The starting design is a nanobody directed at a glutaredoxin domain-containing protein from Candidatus Schekmanbacteria, possibly a single domain of that protein. All structures and outcomes described here are computed, and none is measured by experiment. Residues are numbered sequentially along each chain, without an antibody numbering scheme.

Target: MNYDGILFLLRNDKKFCPNCEELRSIWLQNNLSKKIEIKHIDWEDRSEVIKALGEKGCPQFQILTDDKIPGIEVKEYNRNRYLTSVYDISLWWNKKYGAPVRASKE

Starting nanobody: QVQLQESGGGLVQAGGSLRLSCAGSGRTSGIFLMAWFRQAPGKEREFVSSIIVLDDSTVYRDSVKGRFTIARDNAANAVYLQMNSLKPEDTAVYYCAAWVSGSKGFYWGQGTQVTVSS

The predicted pose of the binder on its target:
């Protein structure tokens, strides 16, 4: 499976992440399951996302392509490119797939 | 700007059922998700269930799966929590919550008490 990115979302058992749910909704409604892999992260064990992206927060979106989208400030950790806000992630998805942009730039 | 009003709490025996309701008013057009949380004395408020307004997709805390059902009524701007097979550990104040896209926090209702006796 050739994914364009990995979306790291909090598993909603002990803590609830509404930003994660907003991105999951966009992902589902815009049929992104063949383009973007979702990985669920447990509140108690964020080691996978920390190892990949250097930060423990959720949501995070790791970009696996070479795309460069103007107006989006991409973060980098050990050559892995990523985004951490609903606005930036949904804007990247908008430019790549035509999915809606959510939230506002903070 | 979103006001939420819960109802339907009360005292019930273990194994019994209750149905909580939450009516939303004010500027409800931006709500993308409604949820139920609960808080037992001396504990942190914890997630119970959520429903996405646009597509009615749901999430449940593992300990309530198969016993609780969240549903909503778009015409009434309302969300419901059907609670079956209630256990004493379900005793808590239950809060309705709404998340507006781009907000920094939930809008909260006042809470409704659910007490499950053994």

The nanobody gathers L33, F37, F47, S50 and F106 around F16, a loop residue of the target. In CDR3, W99 and F106 rest on target P18, while S101 hydrogen-bonds to target E22 and to the backbone of target A103. F32 in CDR1 lies against the helical target residues E21 and E22. In CDR2, L54 packs against target Q29, D55 hydrogen-bonds to it, and V59 meets target N12. From the framework, E44 forms a salt bridge with target K15, and R61 hydrogen-bonds to the backbone of target D13, whose negative charge lies close to that of binder D62.

Each mutant is made from the best design so far, called the parent, and is compared with it.

## Mutant 1: G102V

Binder G102, in CDR3, only grazes target E22 and A103. The G102V mutant, set against the parent, is predicted to be a weaker binder. It has no reliable pose, so its contacts cannot be assigned. A branched side chain may crowd the loop or restrict a backbone conformation that glycine allows. The starting design remains the parent.

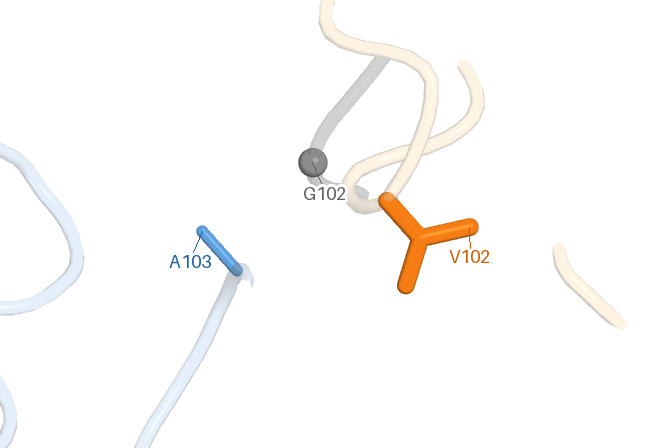
G102V laid onto the parent's pose near target A103, with the old side chain gray, the new one orange and target residues blue, as in all close-ups. Only one of the repeated predictions is pictured each time, with dashes for its possible hydrogen bonds; the description keeps to bonds found in a majority of the models.

## Mutant 2: F32L/D55Y

Binder F32 packs against target E21 and E22, and D55 hydrogen-bonds to target Q29. One would expect F32L/D55Y to bind more weakly than the parent. No dependable placement emerges. The pair removes an aromatic face from CDR1 and puts a bulky ring in place of a short CDR2 side chain; either could be responsible, and neither is kept.

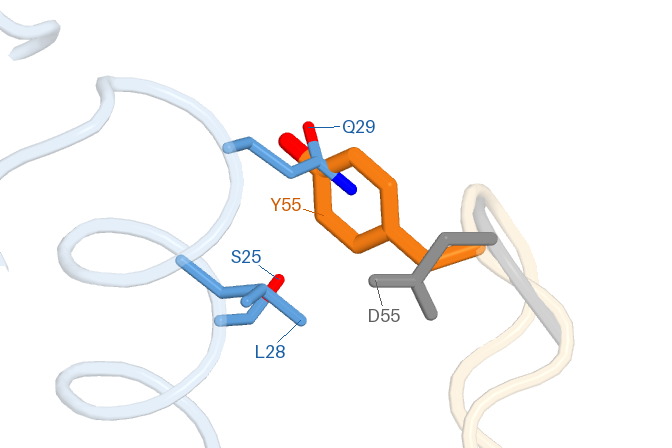
D55Y laid onto the parent's pose, with target S25, L28 and Q29.

## Mutant 3: D55N/S103G

Binder D55 hydrogen-bonds to target Q29, whereas S103 in CDR3 has no consistent contact. Introducing D55N/S103G gives a predicted improvement in binding. N55 only brushes target S25 and Q29, but the G103 backbone now hydrogen-bonds to target N19. Binder W99 also packs against and hydrogen-bonds to that asparagine, and the G102 backbone bonds to target E22. Glycine may let CDR3 settle closer, although removal of the charge at position 55 could also contribute. Both substitutions pass into the new parent.

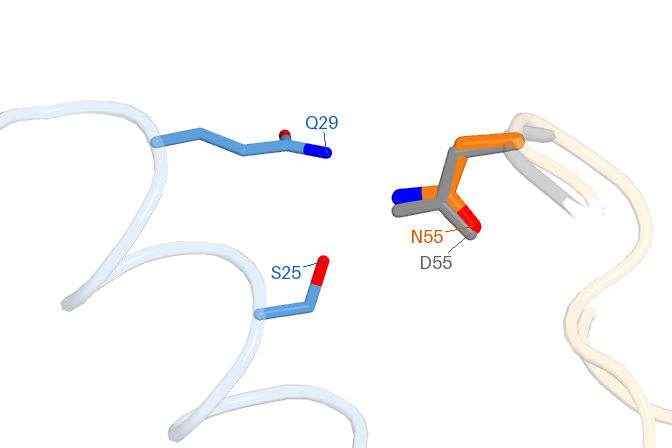
D55N with target S25 and Q29, the previous binder laid onto the new pose.

## Mutant 4: N55G

Binder N55 lightly touches target S25 and Q29. N55G is predicted to roughly preserve the parent's affinity. The glycine retains a faint contact with target Q29, suggesting that the asparagine side chain contributes little. The parent keeps N55.

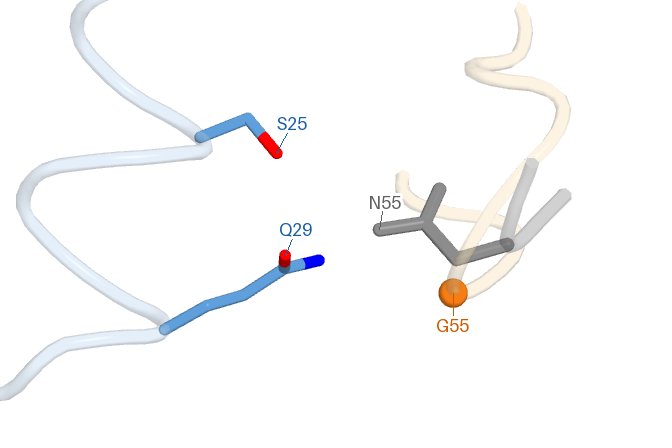
N55G with target S25 and Q29.

## Mutant 5: F32M

The ring of binder F32 lies against target E21 and E22. The F32M mutant is modelled as a much weaker binder than the parent. Methionine packs against target P18 and E22 but no longer against E21. A flexible chain probably replaces a broad, rigid ring poorly, even though both are hydrophobic. F32 is retained.

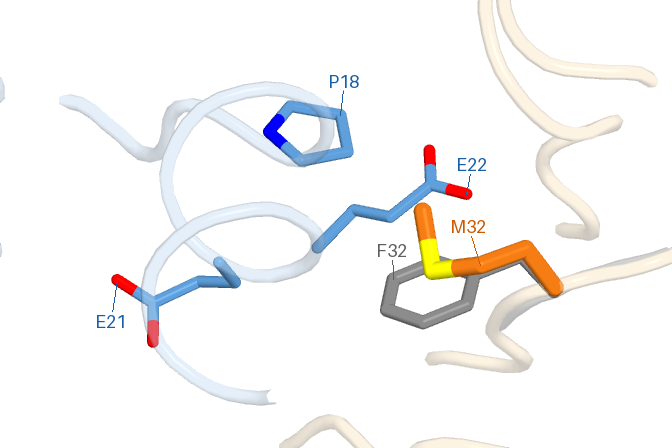
F32M with target P18, E21 and E22.

## Mutant 6: S101D

Binder S101 hydrogen-bonds to target E22 and the target A103 backbone. One would expect S101D to bind far more weakly than the parent. The mutant cannot be placed with confidence. Aspartate ordinarily cannot donate a hydrogen bond as the serine hydroxyl does, and it would bring a negative charge next to target E22. S101 stays.

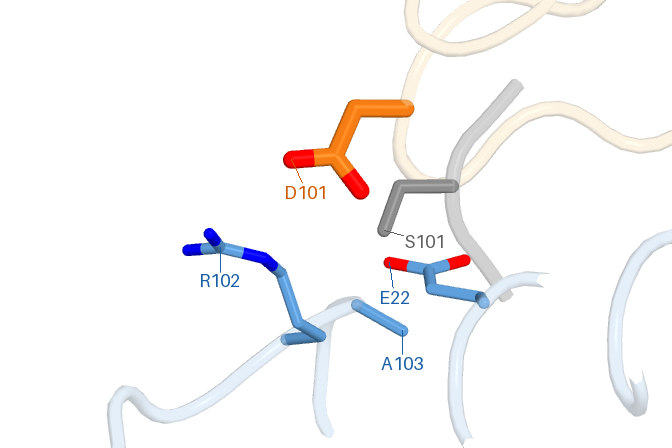
S101D with target E22, R102 and A103.

## Mutant 7: G103D

Binder G103 hydrogen-bonds to target N19 through its backbone. Introducing G103D leads to a large predicted decline in binding. No reliable pose is found. The added side chain may disfavor the loop shape that presents this backbone to the target, and its charge may add to the cost. The parent is unchanged.

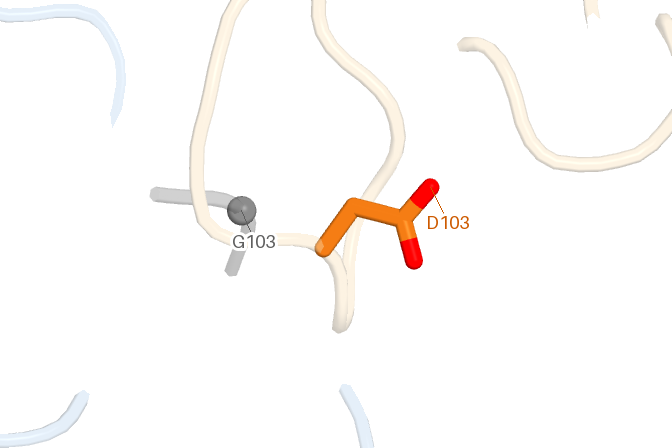
G103D laid onto the parent's pose, with no target residue near enough to be drawn.

## Mutant 8: G103Y

Tyrosine now replaces the same glycine, whose backbone bonds to target N19. G103Y is predicted to reduce affinity sharply relative to the parent. Its pose is also unresolved. Since an uncharged ring fares as poorly as aspartate, a preference for glycine's backbone freedom is a more likely explanation than charge alone. G103 is kept.

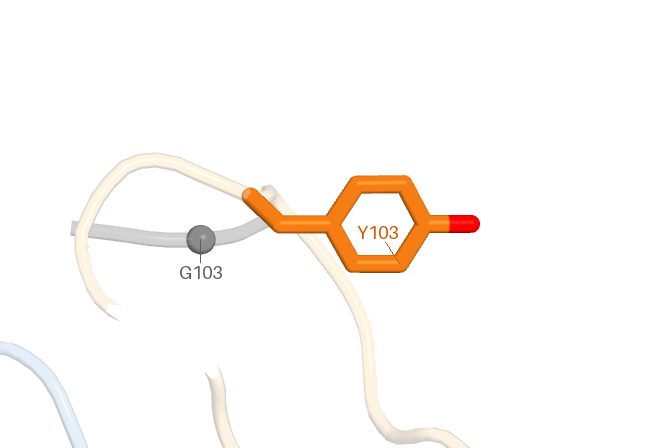
G103Y laid onto the parent's pose, with no target residue within drawing range.

## Mutant 9: F106W

Binder F106, in CDR3, packs against target F16 and P18. The F106W mutant, set against the parent, is predicted to be a stronger binder. Tryptophan keeps both partners, and binder V59 now also packs against target F16. The larger indole probably covers the nonpolar phenylalanine and proline surfaces more fully. This mutant becomes the parent.

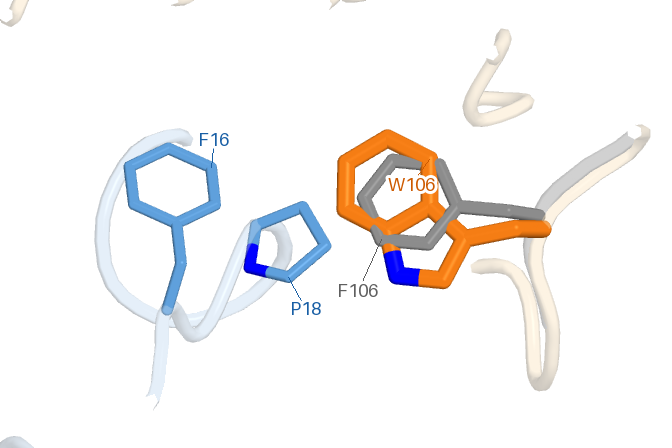
F106W with target F16 and P18.

## Mutant 10: F32R

Binder F32 rests on the acidic target pair E21 and E22. One would expect F32R to bind much more weakly than the parent. The model settles on no trustworthy pose. Although arginine could in principle pair with the glutamates, this result and F32M together suggest that ring packing matters more here than complementary charge. F32 remains.

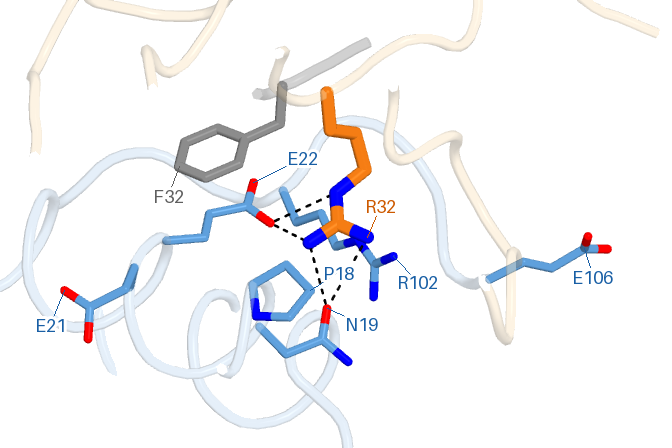
F32R with target P18, N19, E21, E22, R102 and E106.

## Mutant 11: D56G/V100K

Neither binder D56 in CDR2 nor V100 in CDR3 contacts the target consistently. Introducing D56G/V100K yields a predicted improvement in binding over the parent. G56 and K100 also lack steady partners, so contacts do not explain the gain. The pair makes the binder more positive, which might suit the acidic patch at target E21 and E22, or it may alter loop conformation. Neither substitution can be credited alone, and both are carried forward.

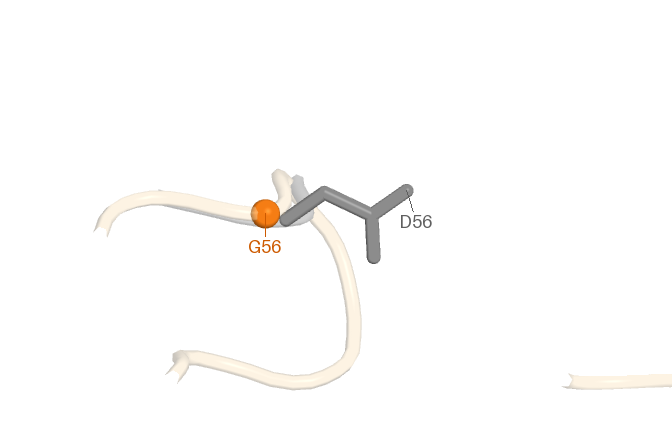
D56G, with no target residue close enough to be drawn.

## Mutant 12: S57G

Binder S57, in CDR2, has no persistent partner on the target. S57G is predicted to leave affinity about where the parent has it. Glycine makes no regular contact either, consistent with a position outside the binding surface. The parent retains serine.

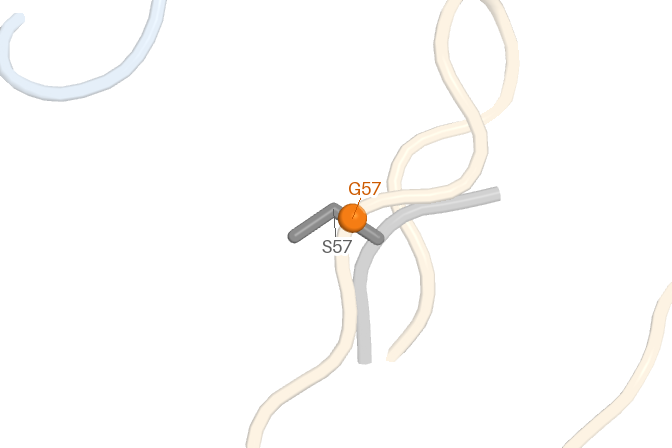
S57G, with no target residue near enough to appear.

## Mutant 13: K104R

Binder K104, in CDR3, makes marginal contact with target E106. The K104R mutant is computed to be a roughly equivalent binder to the parent. Arginine touches the same glutamate just as lightly, so the two positive side chains appear interchangeable at this edge. K104 stays.

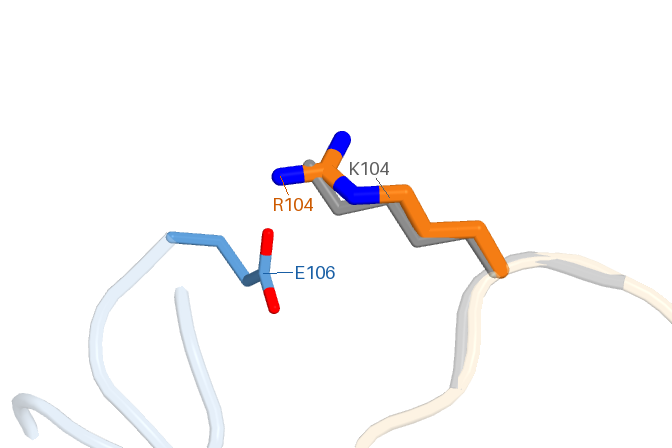
K104R with target E106.

## Mutant 14: S50L

Binder S50, in CDR2, packs against target F16. One would expect S50L to bind far more weakly than the parent. Leucine still contacts target F16, but binder V59 loses its packing there, and a new salt bridge between binder K104 and target E106 does not compensate. The larger side chain probably overfills the space around the phenylalanine. The substitution is dropped.

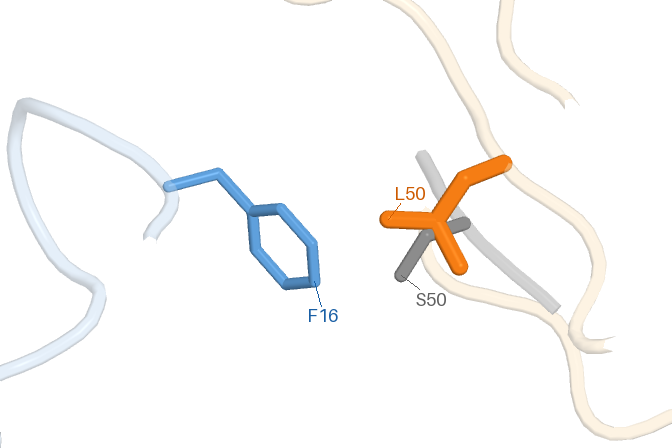
S50L with target F16.

## Mutant 15: L54F/S101W

In the current parent, binder L54 just reaches target R102, and S101 hydrogen-bonds to target E22 and the target A103 backbone. Introducing L54F/S101W produces a large predicted decline in binding.

The pose shifts: F54 packs against target S25 and Q29, and W101 lies on target E22 without the serine's hydrogen bonds. The binder G102 and G103 backbones gain bonds to target R102, but W99 loses its hold on target N19 and V59 leaves target F16. The added bulk seems to displace the binder, though the two substitutions cannot be separated. Neither is kept.

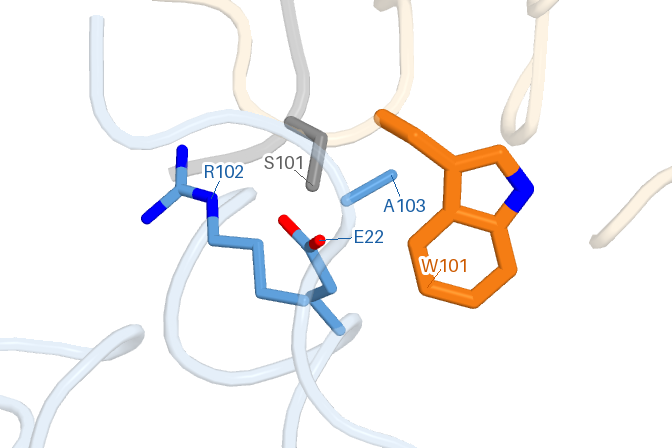
S101W with target E22, R102 and A103.

## Mutant 16: G105S

Binder G105, in CDR3, makes no lasting contact with the target. G105S is predicted to approximately preserve the parent's affinity. Serine gains no steady partner, and the position apparently has room for a small side chain. The parent is unchanged.

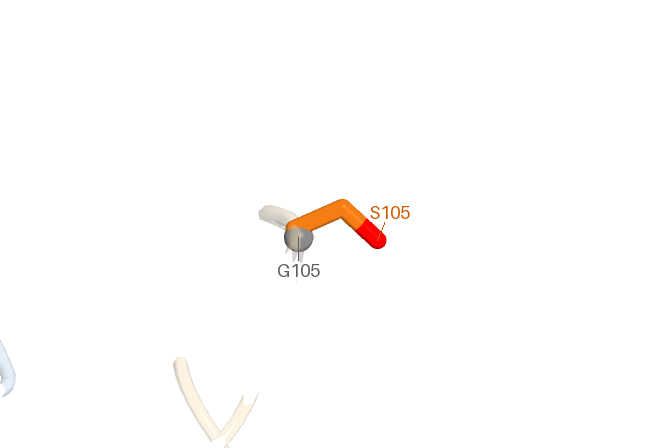
G105S, with no target residue close enough to be shown.

## Mutant 17: F32Y/G102N

Binder F32 packs against target E21 and E22, and the G102 backbone hydrogen-bonds to target E22. The F32Y/G102N mutant is predicted to be a far weaker binder than the parent. Its placement is uncertain. The added hydroxyl may fit poorly, or asparagine may disturb CDR3 as valine may have done, so the result does not rule out tyrosine alone. Both substitutions are discarded.

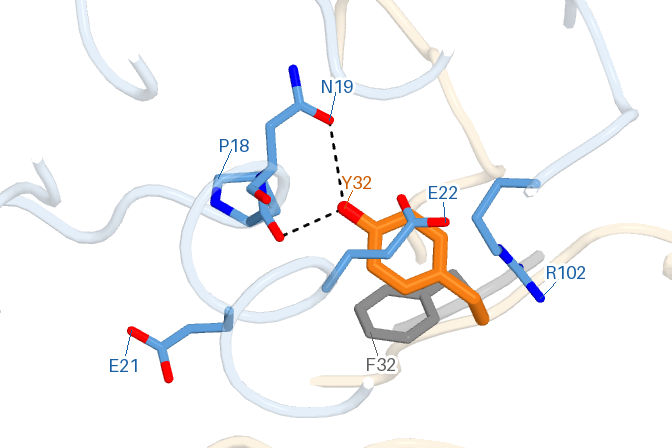
F32Y with target P18, N19, E21, E22 and R102.

## Mutant 18: I52G/V59N

In CDR2, binder I52 skims target E21 and S25, and V59 packs against target F16. One would expect I52G/V59N to bind more weakly than the parent. G52 has no steady contact, while N59 still lies against target F16. A polar amide may suit that ring less well than valine, or removing isoleucine may loosen CDR2. The parent keeps I52 and V59.

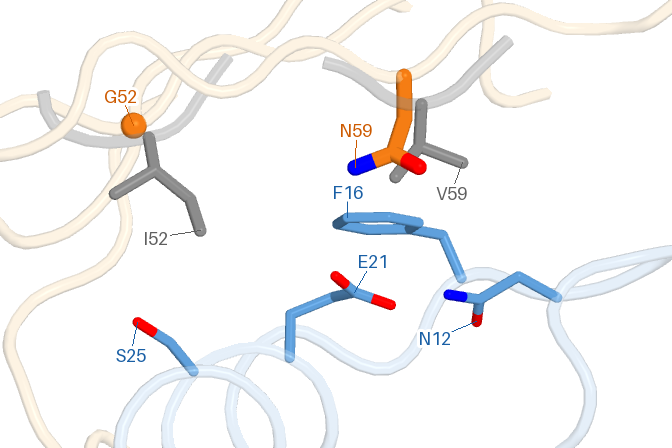
V59N and I52G with target N12, F16, E21 and S25.

## Mutant 19: I52F/G102A

Binder I52 lies at the fringe of target E21 and S25, and G102 bonds through its backbone to target E22. Introducing I52F/G102A brings a steep predicted decline in binding. No convincing pose is obtained. The result fits a need for glycine at position 102, but crowding by F52 could equally account for it. Neither substitution is adopted.

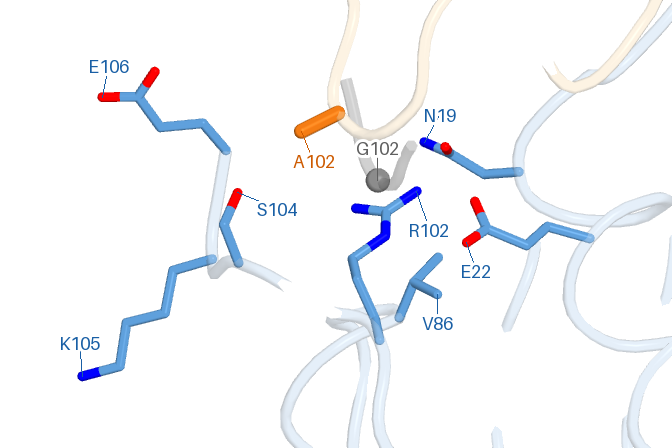
G102A with target N19, E22, V86, R102, S104, K105 and E106.

## Final design and target preferences

The best design is mutant 11, which carries D55N/D56G/V100K/S103G/F106W. It is predicted to bind far better than the starting nanobody, and its interface is modelled with confidence.

Final nanobody: QVQLQESGGGLVQAGGSLRLSCAGSGRTSGIFLMAWFRQAPGKEREFVSSIIVLNGSTVYRDSVKGRFTIARDNAANAVYLQMNSLKPEDTAVYYCAAWKSGGKGWYWGQGTQVTVSS

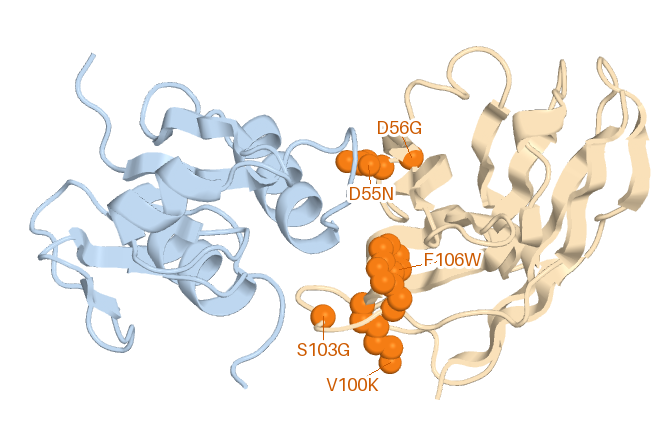
The final complex, with the target pale blue, the binder pale orange and side chains that differ from the start shown as orange spheres.

The predictions favor a close-fitting, largely nonpolar surface around target F16 and P18. Binder L33, F47, S50, V59 and W106 surround target F16, with tryptophan preferred over phenylalanine at position 106 and small serine over leucine at position 50. Binder W99 joins W106 on target P18 and also packs against and hydrogen-bonds to target N19. Binder E44 keeps its salt bridge with target K15, although L33, E44, F47 and W99 are untested by substitution.

At target E21 and E22, the predictions favor the ring of binder F32 over methionine or arginine. CDR3 supplies the nearby hydrogen bonds: a small hydroxyl at binder position 101 reaches target E22 and the A103 backbone, and glycines at 102 and 103 present their backbones to target E22 and N19. Binder positions 55, 57, 104 and 105 tolerate the modest changes tried, and a more positive overall charge may help, though that effect is not isolated. The changes to avoid, on these predictions, are loss of the ring at 32, extra bulk at 50, an acidic and probably a bulky residue at 101, and added side chains at 102 or 103.